A tryptophan on one helix of a bacterial DUF5069 domain-containing protein offers its broad ring to a binder, within a site built from both helices and loops. Here a 70-residue minibinder is varied against that target, with each mutant made from the best design so far. All structures and binding outcomes below come from computation, and none from experiment.

Target sequence: MSYNPYDLTQHPPRSARVRLGGLVILPRMLDKCRATLIGKNGEYTYNCPLDKNVLDFLGVDADDLKTQVANGLGDGEILTWMLAHAKTPRAGHEIAAFSAFHEERAPSAVGGRARLSEYQSSTPAGAKREDIVGWFDVLDLDDHQSFGGKV

Starting binder: HLVFSDDEEDGIKAFNEILQFAFDGGADPDDSSEEFLEKVVKKYDLDIDNPLVQDNVADVHQYFQIFVVP

The predicted pose of the binder on its target:
Amino acid sequence: MSYNPYDLTQHPPRSARVRLGGLVILPRMLDKCRATLIGKNGEYTYNCPLDKNVLDFLGVDADDLKTQVANGLGDGEILTWMLAHAKTPRAGHEIAAFSAFHEERAPSAVGGRARLSEYQSSTPAGAKREDIVGWFDVLDLDDHQSFGGKV
Amino acid sequence: HLVFSDDEEDGIKAFNEILQFAFDGGADPDDSSEEFLEKVVKKYDLDIDNPLVQDNVADVHQYFQIFVVP
Repeated sequence: MSYNPYDLTQHPPRSARVRLGGLVILPRMLDKCRATLIGKNGEYTYNCPLDKNVLDFLGVDADDLKTQVANGLGDGEILTWMLAHAKTPRAGHEIAAFSAFHEERAPSAVGGRARLSEYQSSTPAGAKREDIVGWFDVLDLDDHQSFGGKV
Repeated sequence: HLVFSDDEEDGIKAFNEILQFAFDGGADPDDSSEEFLEKVVKKYDLDIDNPLVQDNVADVHQYFQIFVVP
């Protein structure tokens, strides 16, 4: 069996919680970018609203980044390029605050909390979990279930 | 139309109605939180300064952005 790490029709991208250069979402976005370049992105979209949070935070153009990824650069090389070309250079503490903010995003009102609870309760994998409290947790669960839910 | 209270059934109904409005083309996934709130307030004639409106709509906006285009 041949595993293709860029084939998002067969497995999800990395979790939004995985960090590159301290930035959440970025490794996930690169997985989607690479998959898009080979026509294997499936239902995932490069430069989705979540990705734009990272791009806008640094002031990096999505198409420019895609061009760099197309040149075959690895994650570290991409990070170096992004930091060098960011319209809004960020200090380490700003990056840490950005990542903590997005990791901790969760419903804050009755409707959103109830909706998350219903989603968790209504899915086979979610019903077994007790740690689904934020939107990134729901996204991880959704990724898992999109590819069979039992792997 | 929408009831914003601390009752879970009211909250779920409001959440789902706003989300459906967004999916039906009432909002753009790239809307800022301010743009999304303004569209919802206009559609349902809500009080934009009401914290319950603000908080409940913000939850829908976050869900819409994260899950409409994964």

## Mutant 1

What does D59→H/F67→M, in the binder's third helix, do? It is predicted to impair binding severely. D59 hydrogen-bonds to the target's S108 and A109, and F67 rests against the target's V138 and L139. The mutant cannot be placed reliably, and the two effects cannot be separated.

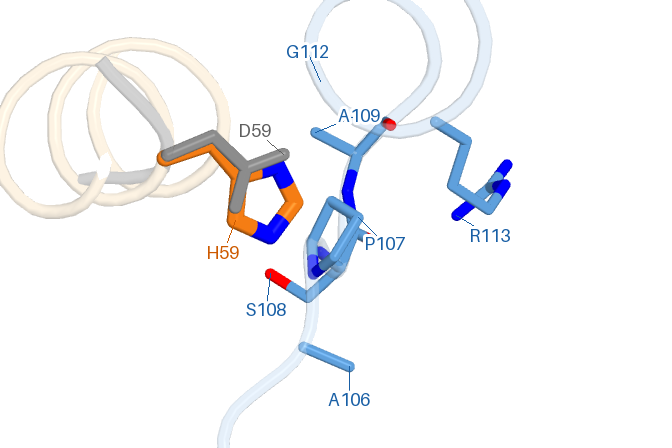
D59→H overlaid on the earlier pose, with the old side chain gray, the new one orange, and target residues including S108 and A109 blue. The close-ups each come from a single predicted structure, whose polar contacts are dashed; the text follows the consensus of the predictions, so the two can differ.

## Mutant 2

Does V69→I, in the binder's tail, matter? Predicted binding hardly moves, so valine stays. Both side chains touch the target's T45, C48 and P49, and the extra carbon finds no new partner.

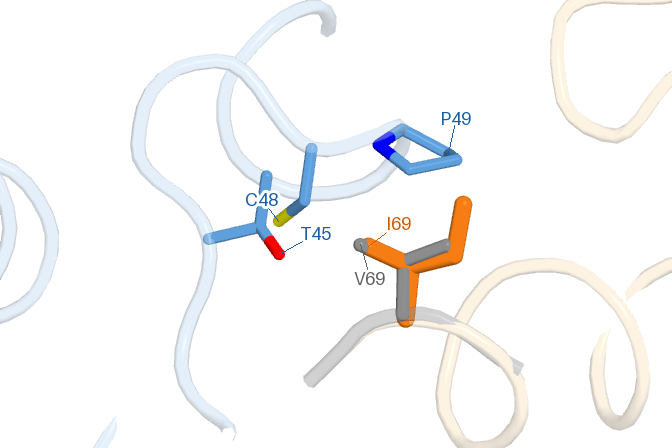
V69→I beside target residues T45, C48 and P49.

## Mutant 3

How does S5→M, in the binder's opening loop, fare? It scores about level and is not kept. Either residue only grazes the target's V110. Elsewhere, the binder's P29 and Q65 gain contacts while its N56 loses a hydrogen bond.

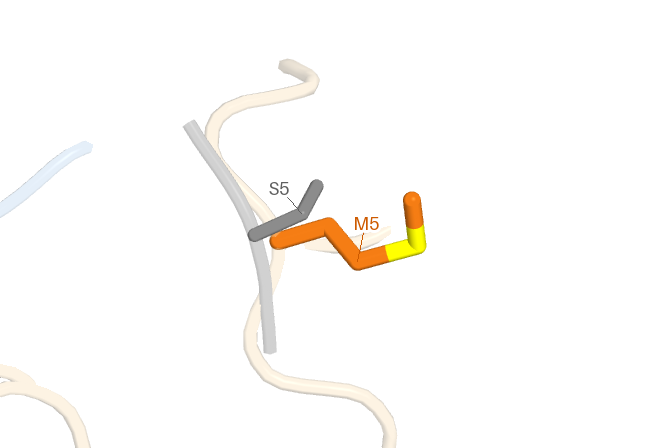
S5→M, with no target residue near enough to draw.

## Mutant 4

What follows from D59→P in the third helix? The mutant is far less likely to bind, by the model, and has no dependable pose. Proline cannot reproduce aspartate's side-chain hydrogen bonds to the target's S108 and A109, and it may also distort the helix.

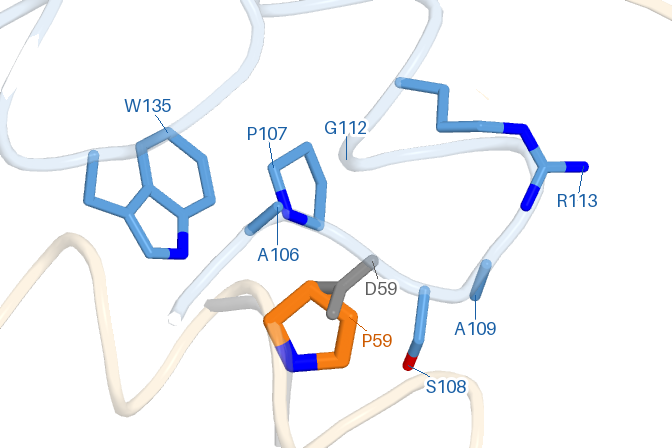
D59→P overlaid on the earlier pose, near target residues P107, S108, A109 and W135.

## Mutant 5

How does F15→R/D59→E compare? It scores far below the starting design, with no trustworthy placement. In the binder's first helix, F15 lies against the target's G111, G112 and R115, where arginine could meet charge repulsion. Glutamate keeps D59's charge but lengthens its reach. Either mutation, or both, could be responsible.

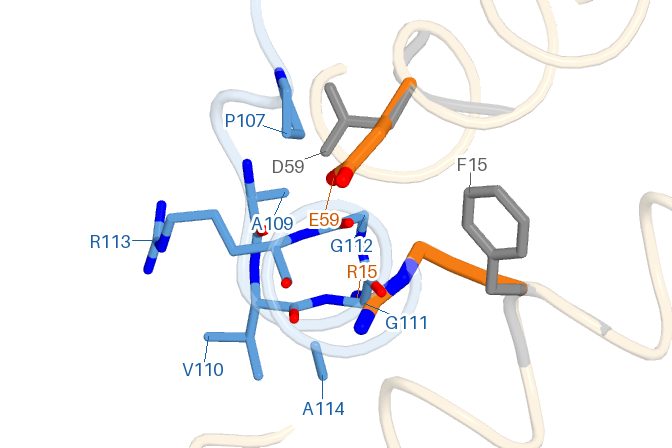
F15→R/D59→E overlaid on the earlier pose, near target residues A109, G111 and G112.

## Mutant 6

What happens with P70→K, at the binder's C terminus? It is predicted to improve binding and is carried forward. Like proline, lysine touches the target's Y44 and hydrogen-bonds through its backbone to the target's K32. It also adds a salt bridge to the target's D142, the likely source of the gain.

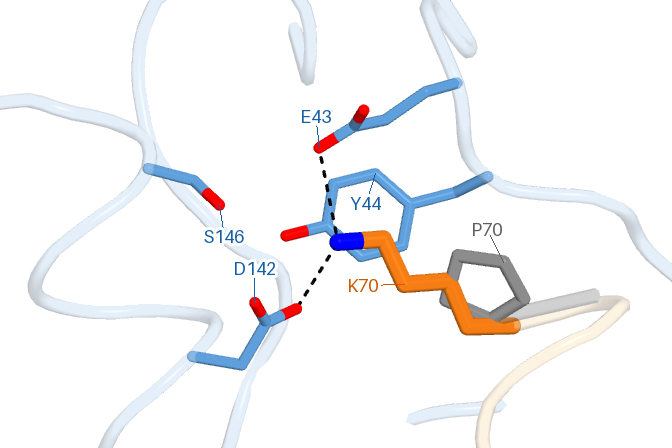
P70→K among target residues E43, Y44, D142 and S146.

## Mutant 7

Does Y63→W, in the third helix, change the outlook? By the model, binding is about as likely as before, so the best design so far stands. Tyrosine touches the target's R115 and W135. Tryptophan also reaches the target's Y119 and V138 but gives up a hydrogen bond to R115, perhaps an even trade.

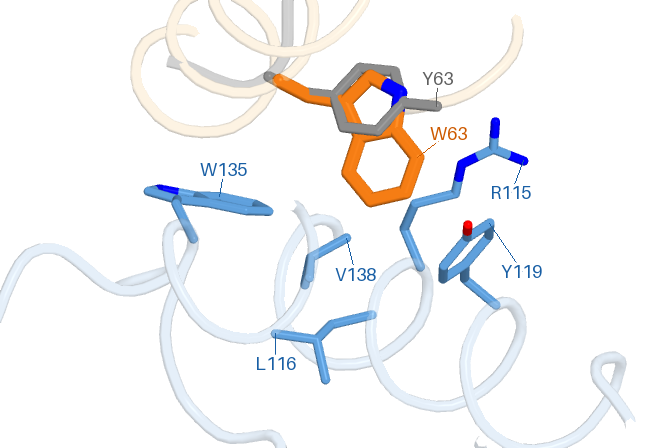
Y63→W with target residues R115, Y119, W135 and V138.

## Mutant 8

What about Y63→W/F67→I, a helical turn apart? The pair is predicted to boost binding, and both are kept. W63 again makes its wider contacts, while I67 retains phenylalanine's contacts with the target's V138 and L139 but leaves the target's W135. The binder's D59 gains a hydrogen bond to the target's G112 backbone. Since Y63→W alone is neutral, adding isoleucine makes the difference, possibly by fitting better beside the large ring. Whether it helps without W63 is untested.

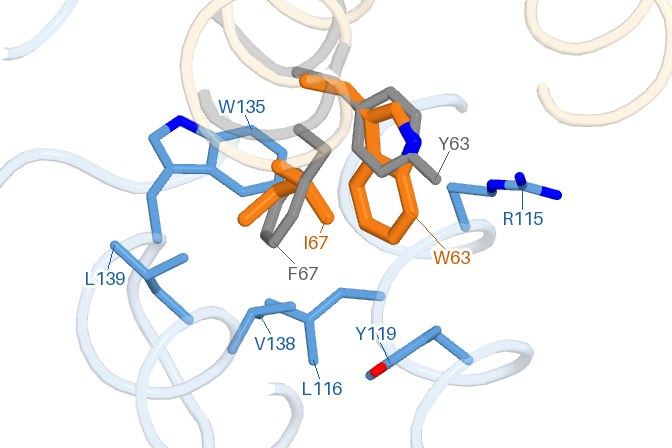
Y63→W/F67→I with target residues R115, Y119, W135, V138 and L139.

## Mutant 9

Where does I67→V land? It scores below the best design so far, so isoleucine stays. One carbon shorter, valine loses the target's L139 and only brushes its V138 and W135. This hydrophobic patch seems to need a longer side chain.

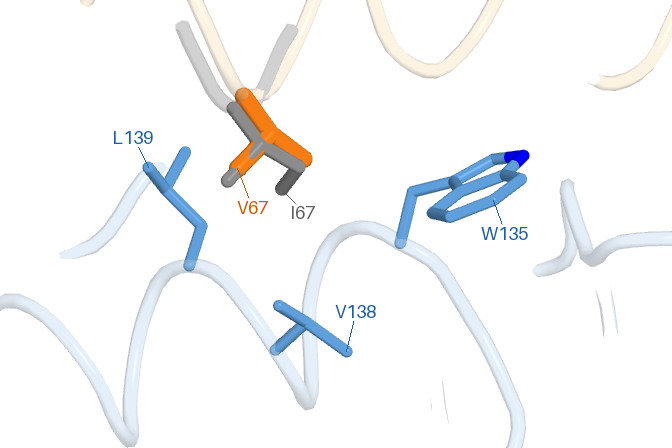
I67→V facing target residues W135, V138 and L139.

## Mutant 10

What comes of D30→M/K70→A, both in binder loops? The pair is predicted to diminish binding greatly. Salt bridges to the target's K52 and D142 both vanish. New contacts, from M30 to the target's C48 and P49 and from A70 to its R28, L50 and L139, apparently fail to compensate. Each mutation's share is unknown.

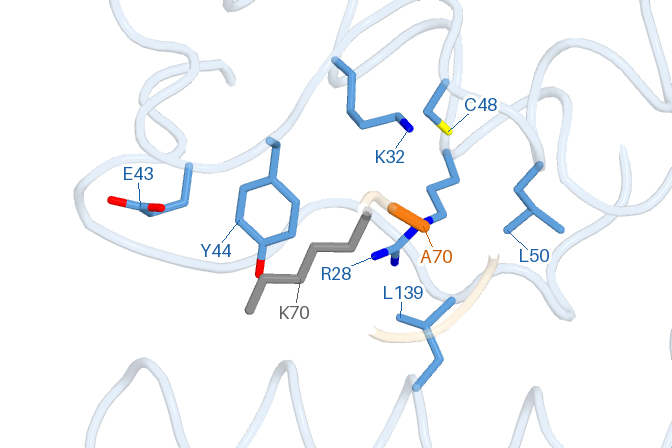
K70→A amid target residues including R28, Y44, L50 and L139.

## Mutant 11

How does the tail respond to K70→W? By the model, this mutant is much less likely to bind. Tryptophan lies against the target's Y44, L139 and D142 but cannot form lysine's salt bridge. The binder's I12, N56 and D59 also lose contacts, suggesting that the bulky ring disturbs the wider fit.

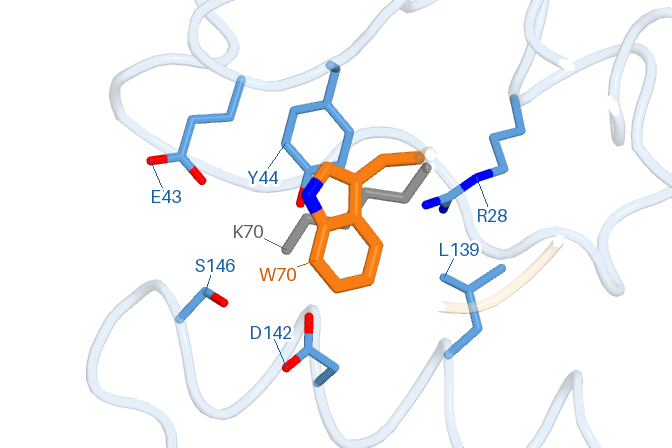
K70→W near target residues Y44, L139 and D142.

## Mutant 12

What is the effect of D30→N? Predicted binding is essentially unchanged, and aspartate stays. Asparagine still touches the target's K52 without the salt bridge, while contacts elsewhere come and go. The charge on this binder loop appears dispensable.

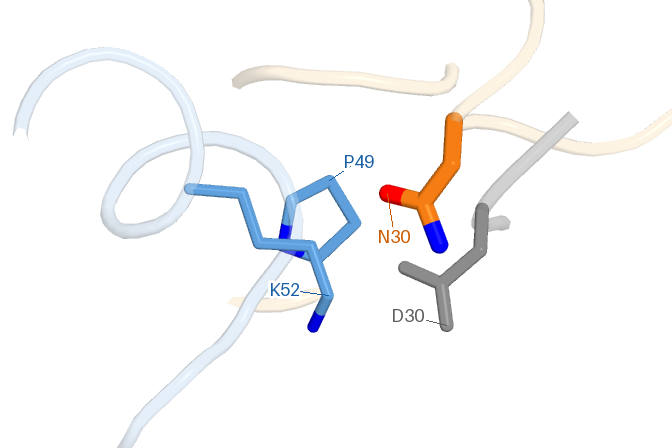
D30→N beside target residues P49 and K52.

## Mutant 13

How does D30→Q/D55→I turn out? It scores on a par with the best design so far and is not adopted. Q30 touches the target's K52 with no salt bridge. In the third helix, I55 settles against the target's S108 and A109, which aspartate only skims, but the binder's neighboring N56 loses its contacts. Gains and losses may cancel.

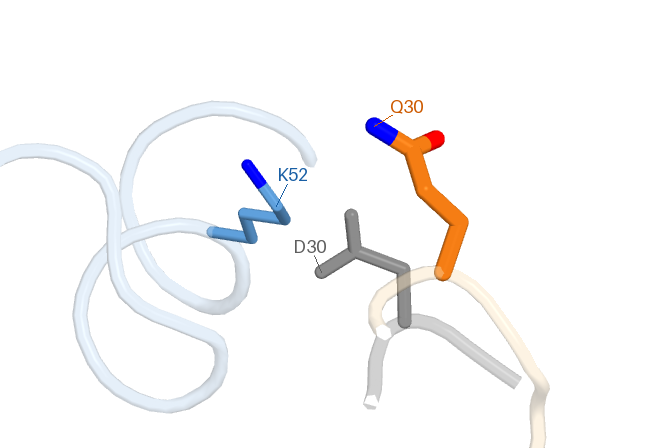
D30→Q by the target's K52, with the old binder overlaid on the new pose.

## Mutant 14

Does E8→P make a difference? The model sees little, and glutamate stays. Contact at this position shifts from the target's A114 to its V110. Proline is often tolerated near the start of a helix, which may apply here in the binder's first.

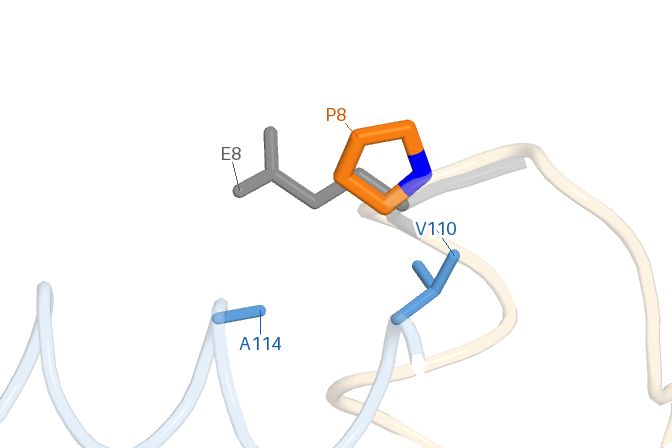
E8→P with target residues V110 and A114.

## Mutant 15

What does D59→Q bring? It is predicted to impair binding sharply. Glutamine keeps the hydrogen bonds to the target's S108 and A109 but loses the one to its G112, and the binder's N56 slips off A109. These modest changes hardly explain so large a drop. A short, charged carboxylate may suit this stretch of backbone much better than a longer, neutral amide.

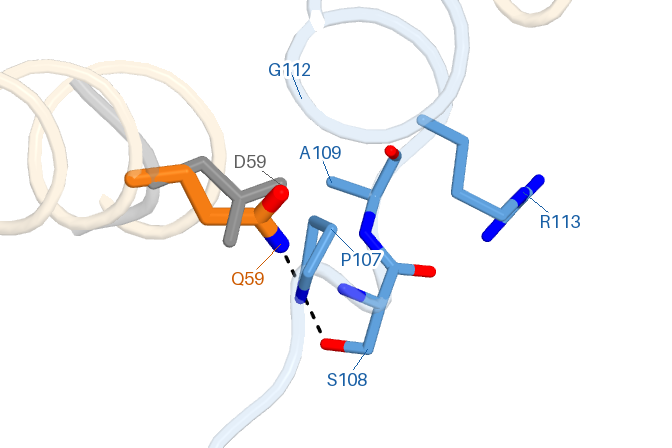
D59→Q against target residues P107, S108, A109, G112 and R113.

## Mutant 16

And D59→S at the same position? This mutant scores far below the best design so far, and its placement is uncertain. Serine's small, uncharged hydroxyl probably cannot engage the target's S108, A109 and G112 together as aspartate does.

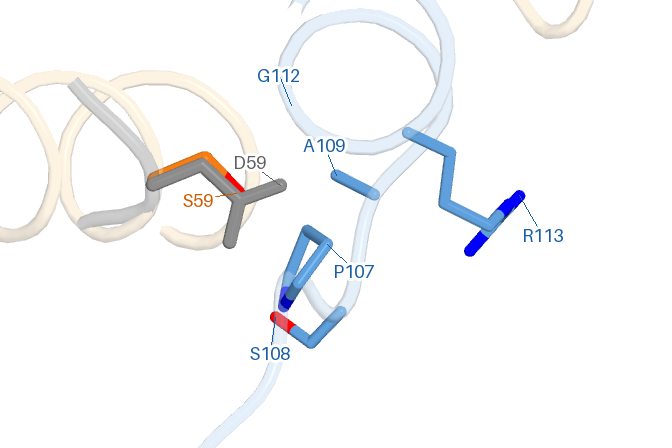
D59→S overlaid on the earlier pose, near target residues S108, A109 and G112.

## Mutant 17

How does K70→M perform? It is predicted to diminish binding, so lysine stays. Methionine is similar in length and preserves the contacts with the target's K32 and Y44, but not the salt bridge to its D142. That points to lysine's charge, although the binder's I12 also loses a contact.

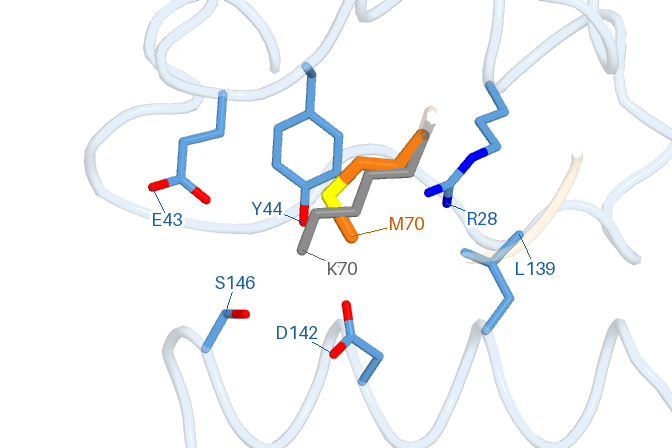
K70→M near target residues E43, Y44 and D142.

## Mutant 18

What results from I12→L, in the first helix? The mutant is more likely to bind, by the model, and leucine is kept. It holds isoleucine's contacts with the target's A114 and R115 and adds one with its E118. Branching farther from the backbone may let it lie more snugly along the target helix.

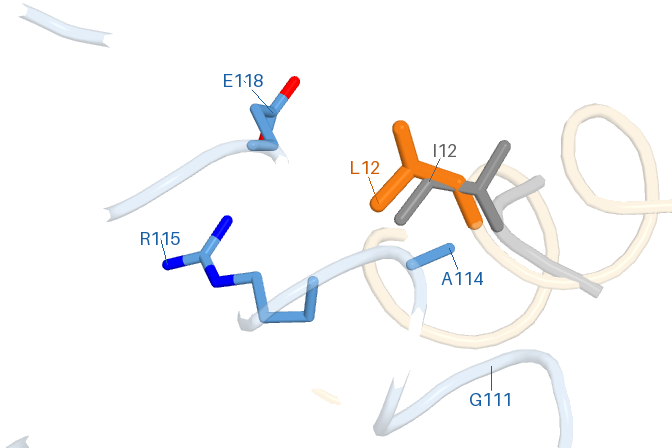
I12→L alongside target residues G111, A114, R115 and E118.

## What the predictions favor

The best design overall carries I12→L/Y63→W/F67→I/P70→K. It scores far above the start, and its interface is predicted with confidence.

Final binder: HLVFSDDEEDGLKAFNEILQFAFDGGADPDDSSEEFLEKVVKKYDLDIDNPLVQDNVADVHQWFQIIVVK

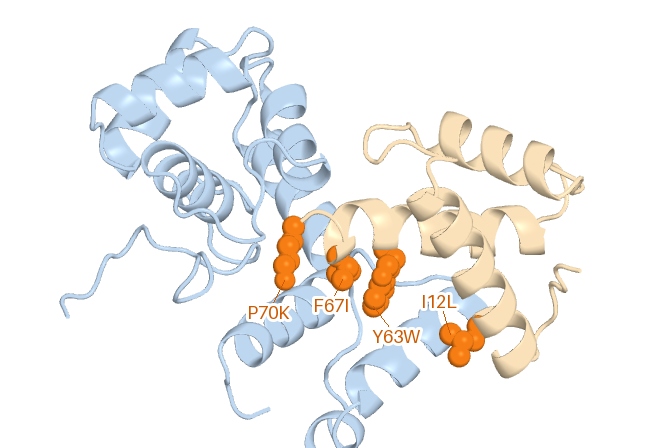
The whole final complex, with the target pale blue, the binder pale orange, and side chains that differ from the start as orange spheres.

Above all, the predictions favor aspartate at binder position 59, hydrogen-bonded to the backbone of the target's S108, A109 and G112. Every mutant that replaces it scores far lower. They also favor lysine at position 70, which in the final model pairs with the target's E43 as well as D142.

Over the target's hydrophobic patch of Y119, W135, V138 and L139, the preferred binder combination is tryptophan at 63 with isoleucine at 67. In the first helix, leucine is favored at 12, with F15 and N16 also meeting the target's R115, though neither of those is tested alone.

Binder positions 5, 8, 55 and 69 tolerate the mutations tried, and position 30 accepts a neutral amide. For predicted binding, the changes to avoid are replacing D59, removing the positive charge at 70, and shortening 67 to valine.